# Substitutions in a minibinder against a FixH family protein

The target was a FixH family protein from Myxococcota.

Target sequence: MRPLRLFVVLLLGCACDGAASPATEDDDASEAASSGEAPRGCELESRADAYALGMQKQGESITVAFIDAMPAPPARGDNTWRVRVHDGDGVALADATLSVDPFMPDHQHGTSIATHVVATDTPGEYELSPVNLFMPGLWDVTIGIEDEGRTDAVVFRFCVDP

Starting minibinder: MPEYYRYYRDDPEALLAHLAQQMYRQGDRLSREDREVLRRVRRRHPEVFRRDPSFRFLLRQIQ

The predicted pose of the binder on its target:
Amino acid sequence: MRPLRLFVVLLLGCACDGAASPATEDDDASEAASSGEAPRGCELESRADAYALGMQKQGESITVAFIDAMPAPPARGDNTWRVRVHDGDGVALADATLSVDPFMPDHQHGTSIATHVVATDTPGEYELSPVNLFMPGLWDVTIGIEDEGRTDAVVFRFCVDP
Amino acid sequence: MPEYYRYYRDDPEALLAHLAQQMYRQGDRLSREDREVLRRVRRRHPEVFRRDPSFRFLLRQIQ
Repeated sequence: MRPLRLFVVLLLGCACDGAASPATEDDDASEAASSGEAPRGCELESRADAYALGMQKQGESITVAFIDAMPAPPARGDNTWRVRVHDGDGVALADATLSVDPFMPDHQHGTSIATHVVATDTPGEYELSPVNLFMPGLWDVTIGIEDEGRTDAVVFRFCVDP
Repeated sequence: MPEYYRYYRDDPEALLAHLAQQMYRQGDRLSREDREVLRRVRRRHPEVFRRDPSFRFLLRQIQ
């Protein structure tokens, strides 16, 4: 599909328009890496996991694997995740209690929107919604698991764009 | 100025995080009052937007 941009947009923007706006360009922030822990755009965020269907994390003994994400990859706003939870022998944990805690380490806050967790008809599979990632940047999403008195956790790290 | 501005007035990052959450709650728009707070933060603390690109998306709300 071809957008007809005209393309003369030309230019009104003579240099003065453009110049004023881009004062906040990434080059202006070129000192960021040396002047501290300022966040970078997601393309440069090395702490984030790359989302892939079937990706998984193991805590001390419990594994959480993604079965689906809507949207995929995770995005700013509300997300719905389906995950499978199993123990070290691969046994599905059908009666686990899960919690979901999104947190931005660079801003030291999470979200006030609670995630509801619902077991599906497939044992060990849970739907998590909403997983709220309300601003751009890196989110550490901790999924806590309690099963028969055991407590474990995994962390998925996603950087979301504007 | 709204009450949250007085509560967080010396913490521009907290103000901007609050505004990001307000924007989400309001369907990706800020109210006129919240936009006035955002303009004040941009004017008084422009360095926050340079230091932290995560807040720059808010600037689309003020022209």

All structures and binding outcomes described here were predicted by computation, and none was measured.

## S54A

Binder Ser54, in helix 5, hydrogen-bonded to the backbone of target Pro136. The binder bearing S54A was predicted to underperform the starting design, which remained the current lead. No reliable pose emerged, possibly because alanine cannot make a polar side-chain contact.

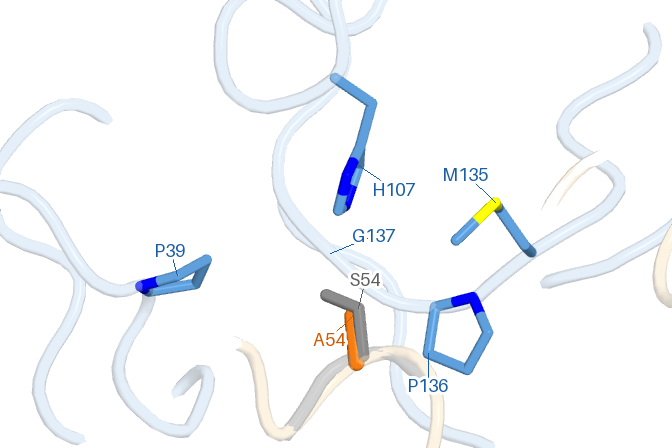
S54A overlaid on the earlier pose, with the old side chain gray, the new one orange, and target residues, including His107 and Pro136, blue. Here and below, any dashes link polar atoms that lie close in one sampled model; the description keeps to bonds found in a majority of the models.

## F55S

Binder Phe55 packed against target His107 and Met135. With serine there, the modelled binder engaged the target less tightly than the current lead. Its placement was uncertain, suggesting that a small polar group could not replace the ring's packing.

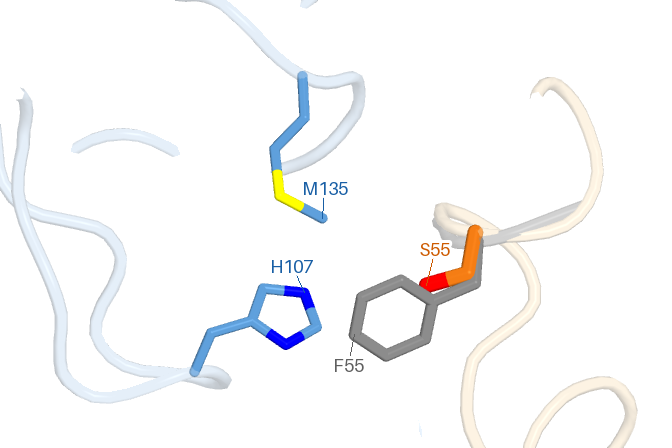
F55S overlaid on the earlier pose, beside target His107 and Met135.

## F57Y

Binder Phe57, also in helix 5, lay against target Arg76, Met135, Pro136 and Pro162. With F57Y applied, predicted binding was greatly enhanced, and this variant became the current lead. The pose shifted, and tyrosine kept those partners except Met135. Its hydroxyl may suit a partly polar site, but no new hydrogen bond explained the gain.

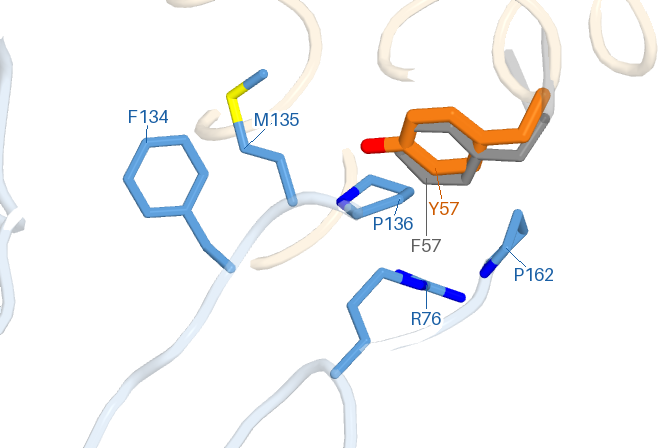
F57Y among target Arg76, Met135, Pro136 and Pro162.

## R25Y

In helix 2, binder Arg25 hydrogen-bonded to target Ser112. With R25Y, the binder was expected to bind far less avidly than the current lead. It found no dependable pose; a rigid ring probably could not reproduce arginine's flexible polar reach.

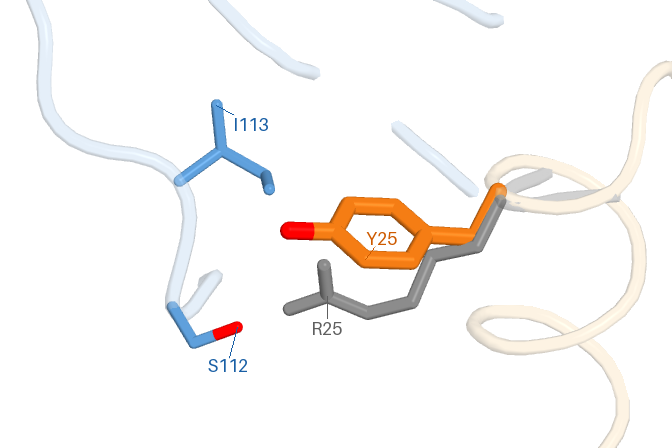
R25Y superimposed on the earlier pose, near target Ser112 and Ile113.

## Q21R

One turn away, binder Gln21 hydrogen-bonded to target Ser112 and rested against Phe134. Computed engagement of the target waned in the Q21R variant. Arginine retained the packing but lost the hydrogen bond, which likely depended on glutamine's shorter amide side chain.

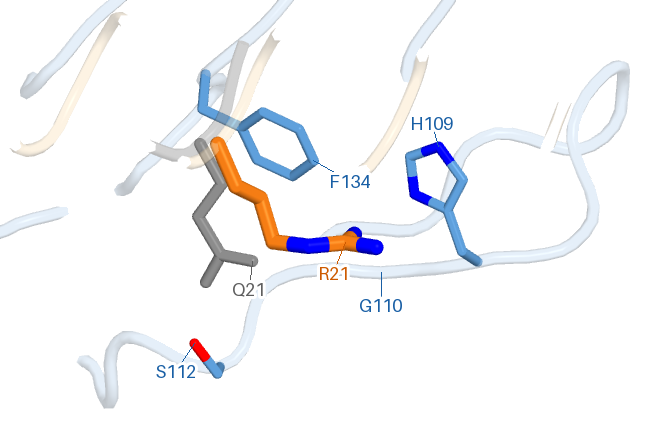
Q21R beside target His109, Ser112 and Phe134.

## R56A

Binder Arg56, in helix 5, only grazed target Ala38. The R56A variant was predicted to perform about like the current lead and was not kept. Alanine made no lasting contact, and the pose shifted, parting binder Tyr24 from target Asn132. Neither lost contact seemed important.

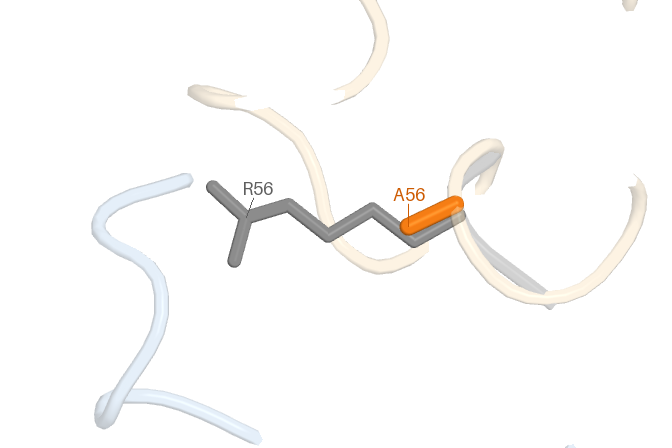
R56A, with the old binder overlaid on the new pose and no target residue near enough to draw.

## R60K

Further along that helix, binder Arg60 brushed target Pro162. The binder bearing R60K engaged the target about as tightly as the current lead in the prediction, and was set aside. Lysine had no steady partner, and binder Tyr24 again left target Asn132 as the pose moved. Position 60 appeared peripheral.

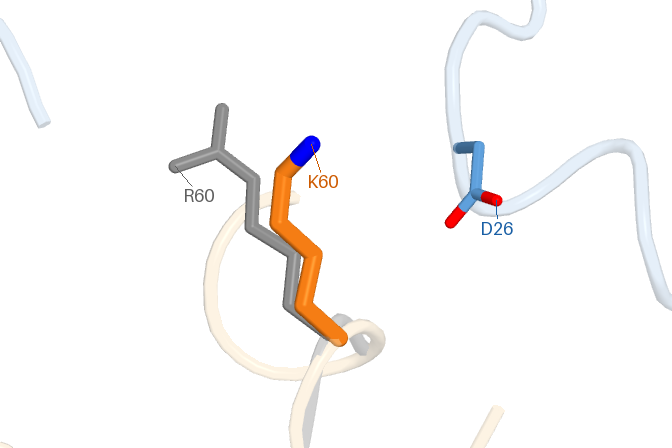
R60K near target Asp26, with the old binder placed on the new pose.

## R25N

Asparagine next replaced binder Arg25, the hydrogen-bond partner of target Ser112. With R25N applied, modelled binding was reduced. Asparagine merely skimmed target Ile113, and in the altered pose binder Gln21 also lost its bond to Ser112. Polarity without arginine's length or charge was apparently insufficient.

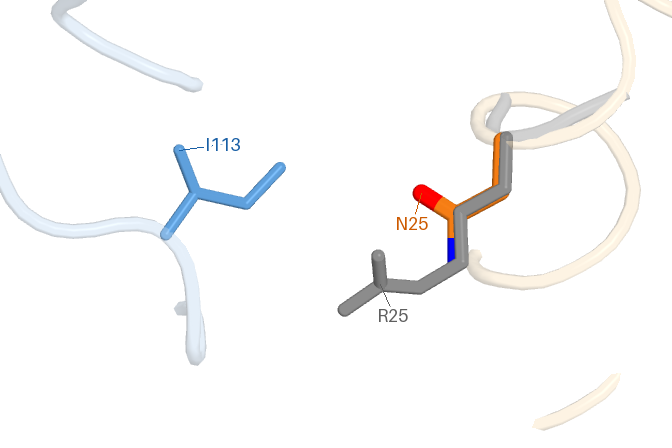
R25N near target Ile113, with the old binder overlaid on the new pose.

## D28F

Binder Asp28, in a loop, formed a salt bridge with target Arg76. With D28F, the binder was predicted to bind much less avidly. It could not be placed with confidence, plausibly because phenylalanine offered no charge to pair with the arginine.

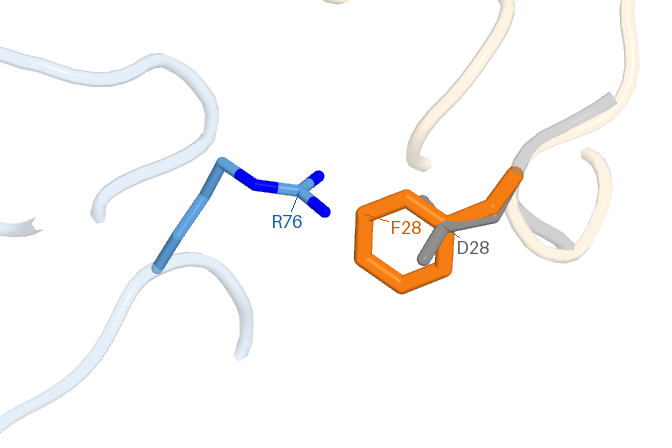
D28F superimposed on the earlier pose, beside target Arg76.

## D52T

Another binder loop residue, Asp52, hydrogen-bonded to target His107 and packed against it. Predicted engagement by the D52T variant fell sharply. No convincing pose was found; neutral, branched threonine may have been unable to meet the histidine as the carboxylate had.

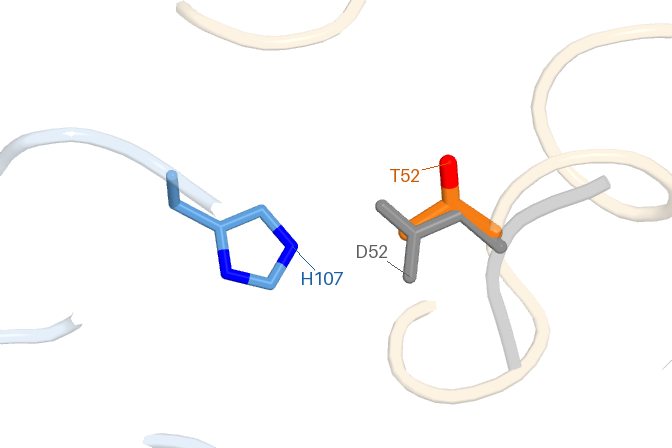
D52T overlaid on the earlier pose, beside target His107.

## D28E

This substitution lengthened binder Asp28, the salt-bridge partner of target Arg76, while preserving its charge. The variant was computed to underperform the current lead. Glutamate still formed the bridge, so the contacts did not explain the decline, although ordering a longer side chain may carry a cost.

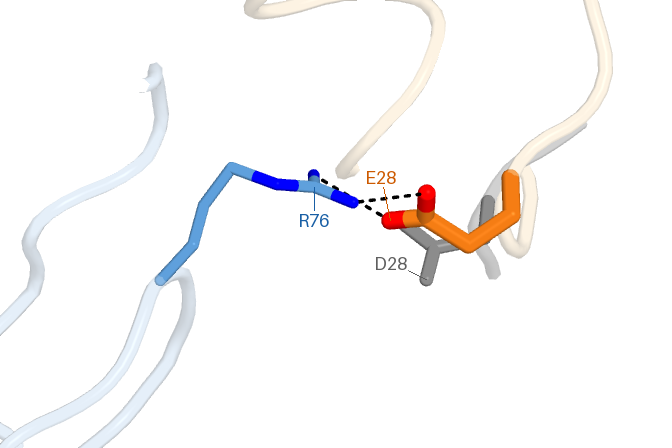
D28E beside target Arg76.

## D52Y

Tyrosine replaced binder Asp52, which both hydrogen-bonded to and leaned on target His107. The binder bearing D52Y was predicted to engage the target less tightly. The ring kept only the packing, while the pose shifted and binder Glu13 gained a hydrogen bond to His107. That bond apparently did not compensate for losing the aspartate.

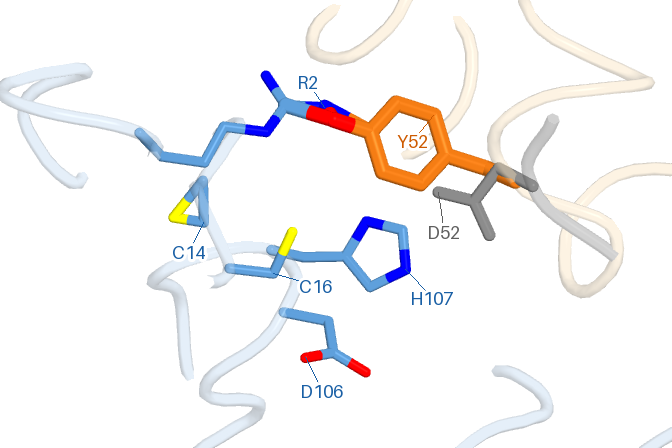
D52Y near target Asp106 and His107, with the old binder placed on the new pose.

## Y57Q

Binder Tyr57 rested against target Arg76, Pro136 and Pro162. With Y57Q applied, computed binding was greatly reduced. The pose became uncertain, probably because glutamine lacks the broad aromatic face that packs well against proline and arginine.

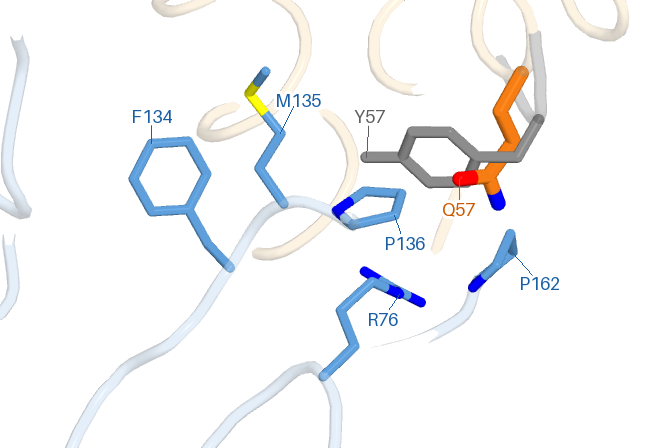
Y57Q among target Arg76, Pro136 and Pro162.

## Y57W

Tryptophan then took the place of binder Tyr57 against target Arg76, Pro136 and Pro162. With Y57W, the binder was expected to bind far less avidly. The indole kept those partners and added Met135, but the pose shifted and binder Tyr24 lost target Asn132. That loss had been tolerated before, so ring size or shape was the likelier problem.

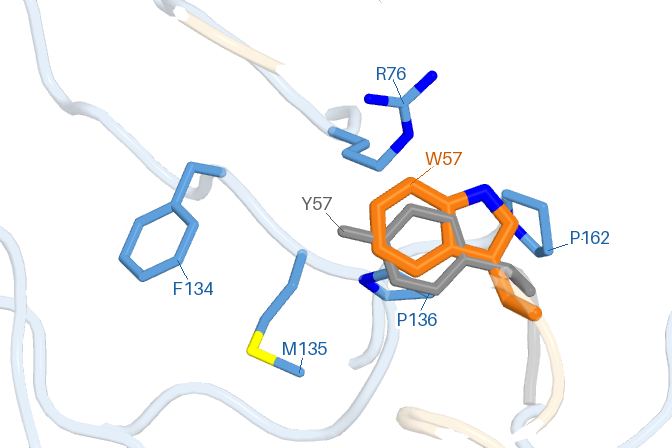
Y57W among target Arg76, Met135, Pro136 and Pro162, with the old binder overlaid on the new pose.

## A17Y

Binder Ala17, in helix 2, lightly touched target His109, Phe134 and Met135. Modelled engagement weakened in the A17Y variant. Tyrosine packed against His109 and Phe134, while the binder moved and its Tyr24 parted from target Asn132. The added bulk may have disturbed the helix's overall fit.

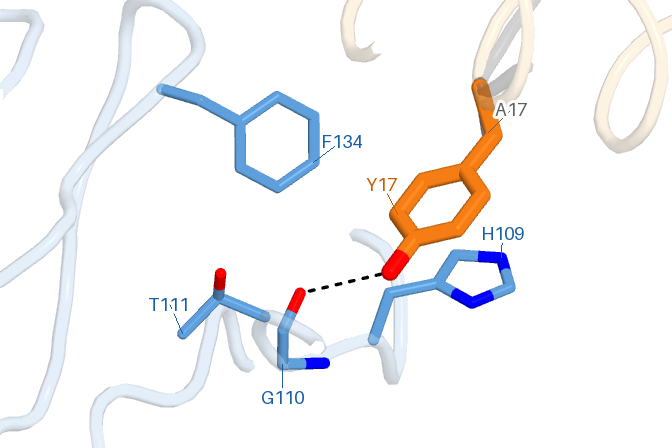
A17Y near target His109 and Phe134, with the old binder placed on the new pose.

## S54D

Aspartate replaced binder Ser54, which hydrogen-bonded to the backbone of target Pro136. The binder bearing S54D was predicted to outperform the current lead by a wide margin and succeeded it, retaining F57Y. In a shifted pose, Asp54 hydrogen-bonded to target His107 and packed against both His107 and Pro136. These contacts presumably outweighed the lost backbone bond and the like charge of nearby target Asp106.

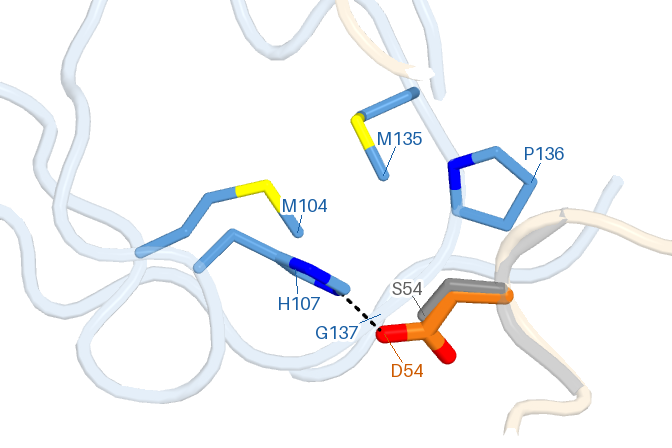
S54D near target Met104, His107 and Pro136, with the old binder overlaid on the new pose.

## Y57E

Binder Tyr57 still lay against target Arg76, Pro136 and Pro162. With Y57E, the modelled binder engaged the target far less tightly than the current lead. No trustworthy pose remained, suggesting that a charge complementary to Arg76 could not replace aromatic packing.

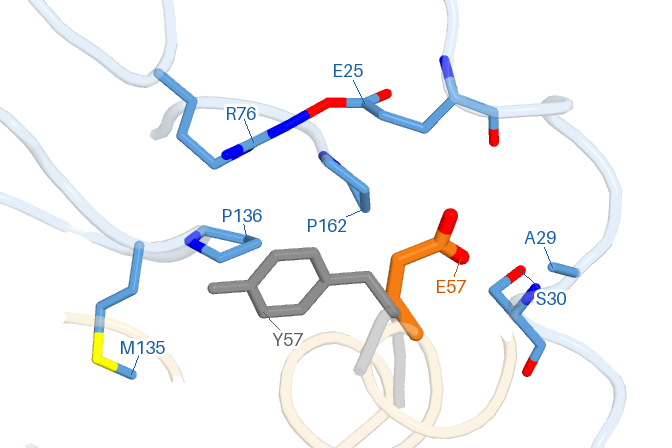
Y57E superimposed on the earlier pose, near target Arg76, Pro136 and Pro162.

## Y24D

Binder Tyr24, in helix 2, hydrogen-bonded to target Asp78 and packed against Asp78, Ile113 and Phe134. With Y24D applied, predicted binding was enhanced, and the variant became the current lead. The pose shifted, and Asp24 hydrogen-bonded to target Asn132 while still touching Phe134. It also sat near the like-charged Asp78, but binder Arg25 formed a salt bridge with that residue, perhaps offsetting the repulsion.

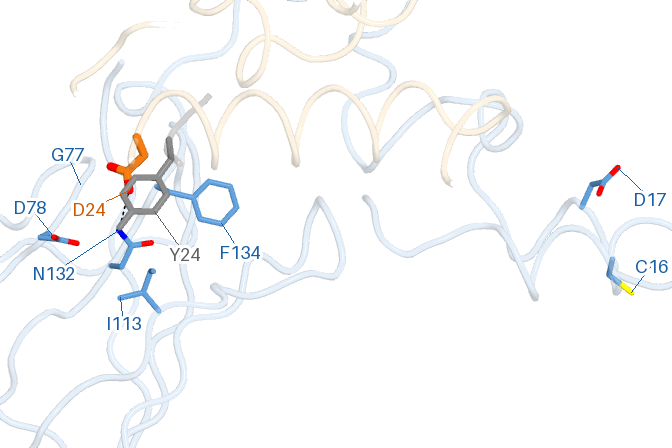
Y24D among target Asp78, Ile113, Asn132 and Phe134.

## Y24D, S54D and F57Y together

The best design overall carried these three substitutions and was predicted to bind far better than the starting minibinder, with a confidently modelled interface.

Final sequence: MPEYYRYYRDDPEALLAHLAQQMDRQGDRLSREDREVLRRVRRRHPEVFRRDPDFRYLLRQIQ

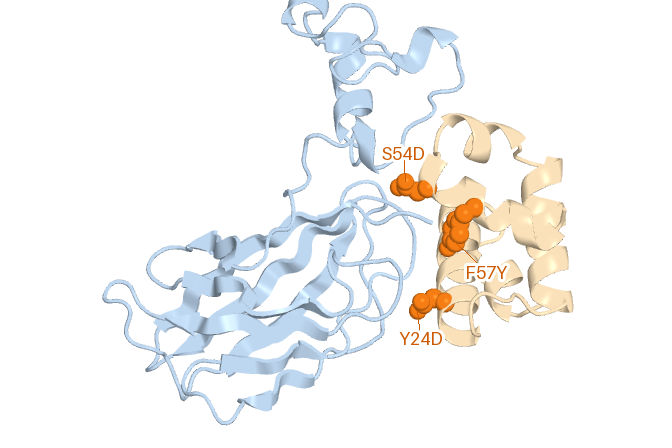
The final complex, with the target pale blue, the binder pale orange, and the Y24D, S54D and F57Y side chains as orange spheres.

The predictions favored a binder that covered target Phe134, Met135 and Pro136 and made polar contacts around them. In binder helix 2, this meant small Ala20 against Phe134 and Met135, the Gln21 amide bonded to Ser112, Asp24 bonded to Asn132, and long, cationic Arg25 paired with Asp78. In the following loop, Asp28 suited target Arg76 better than glutamate did.

In binder helix 5, they favored Asp54 facing target His107, aromatic Phe55 against His107 and Met135, and specifically tyrosine at 57 against Arg76, Pro136 and Pro162. Aspartate was also preferred at binder position 52, although it was tested only before S54D and was not among the final contacts. Positions 56 and 60 tolerated the substitutions tried.

The predictions argued against removing the rings at binder positions 55 and 57, enlarging the latter to tryptophan, or introducing bulky aromatics at 17, 25, 28 or 52.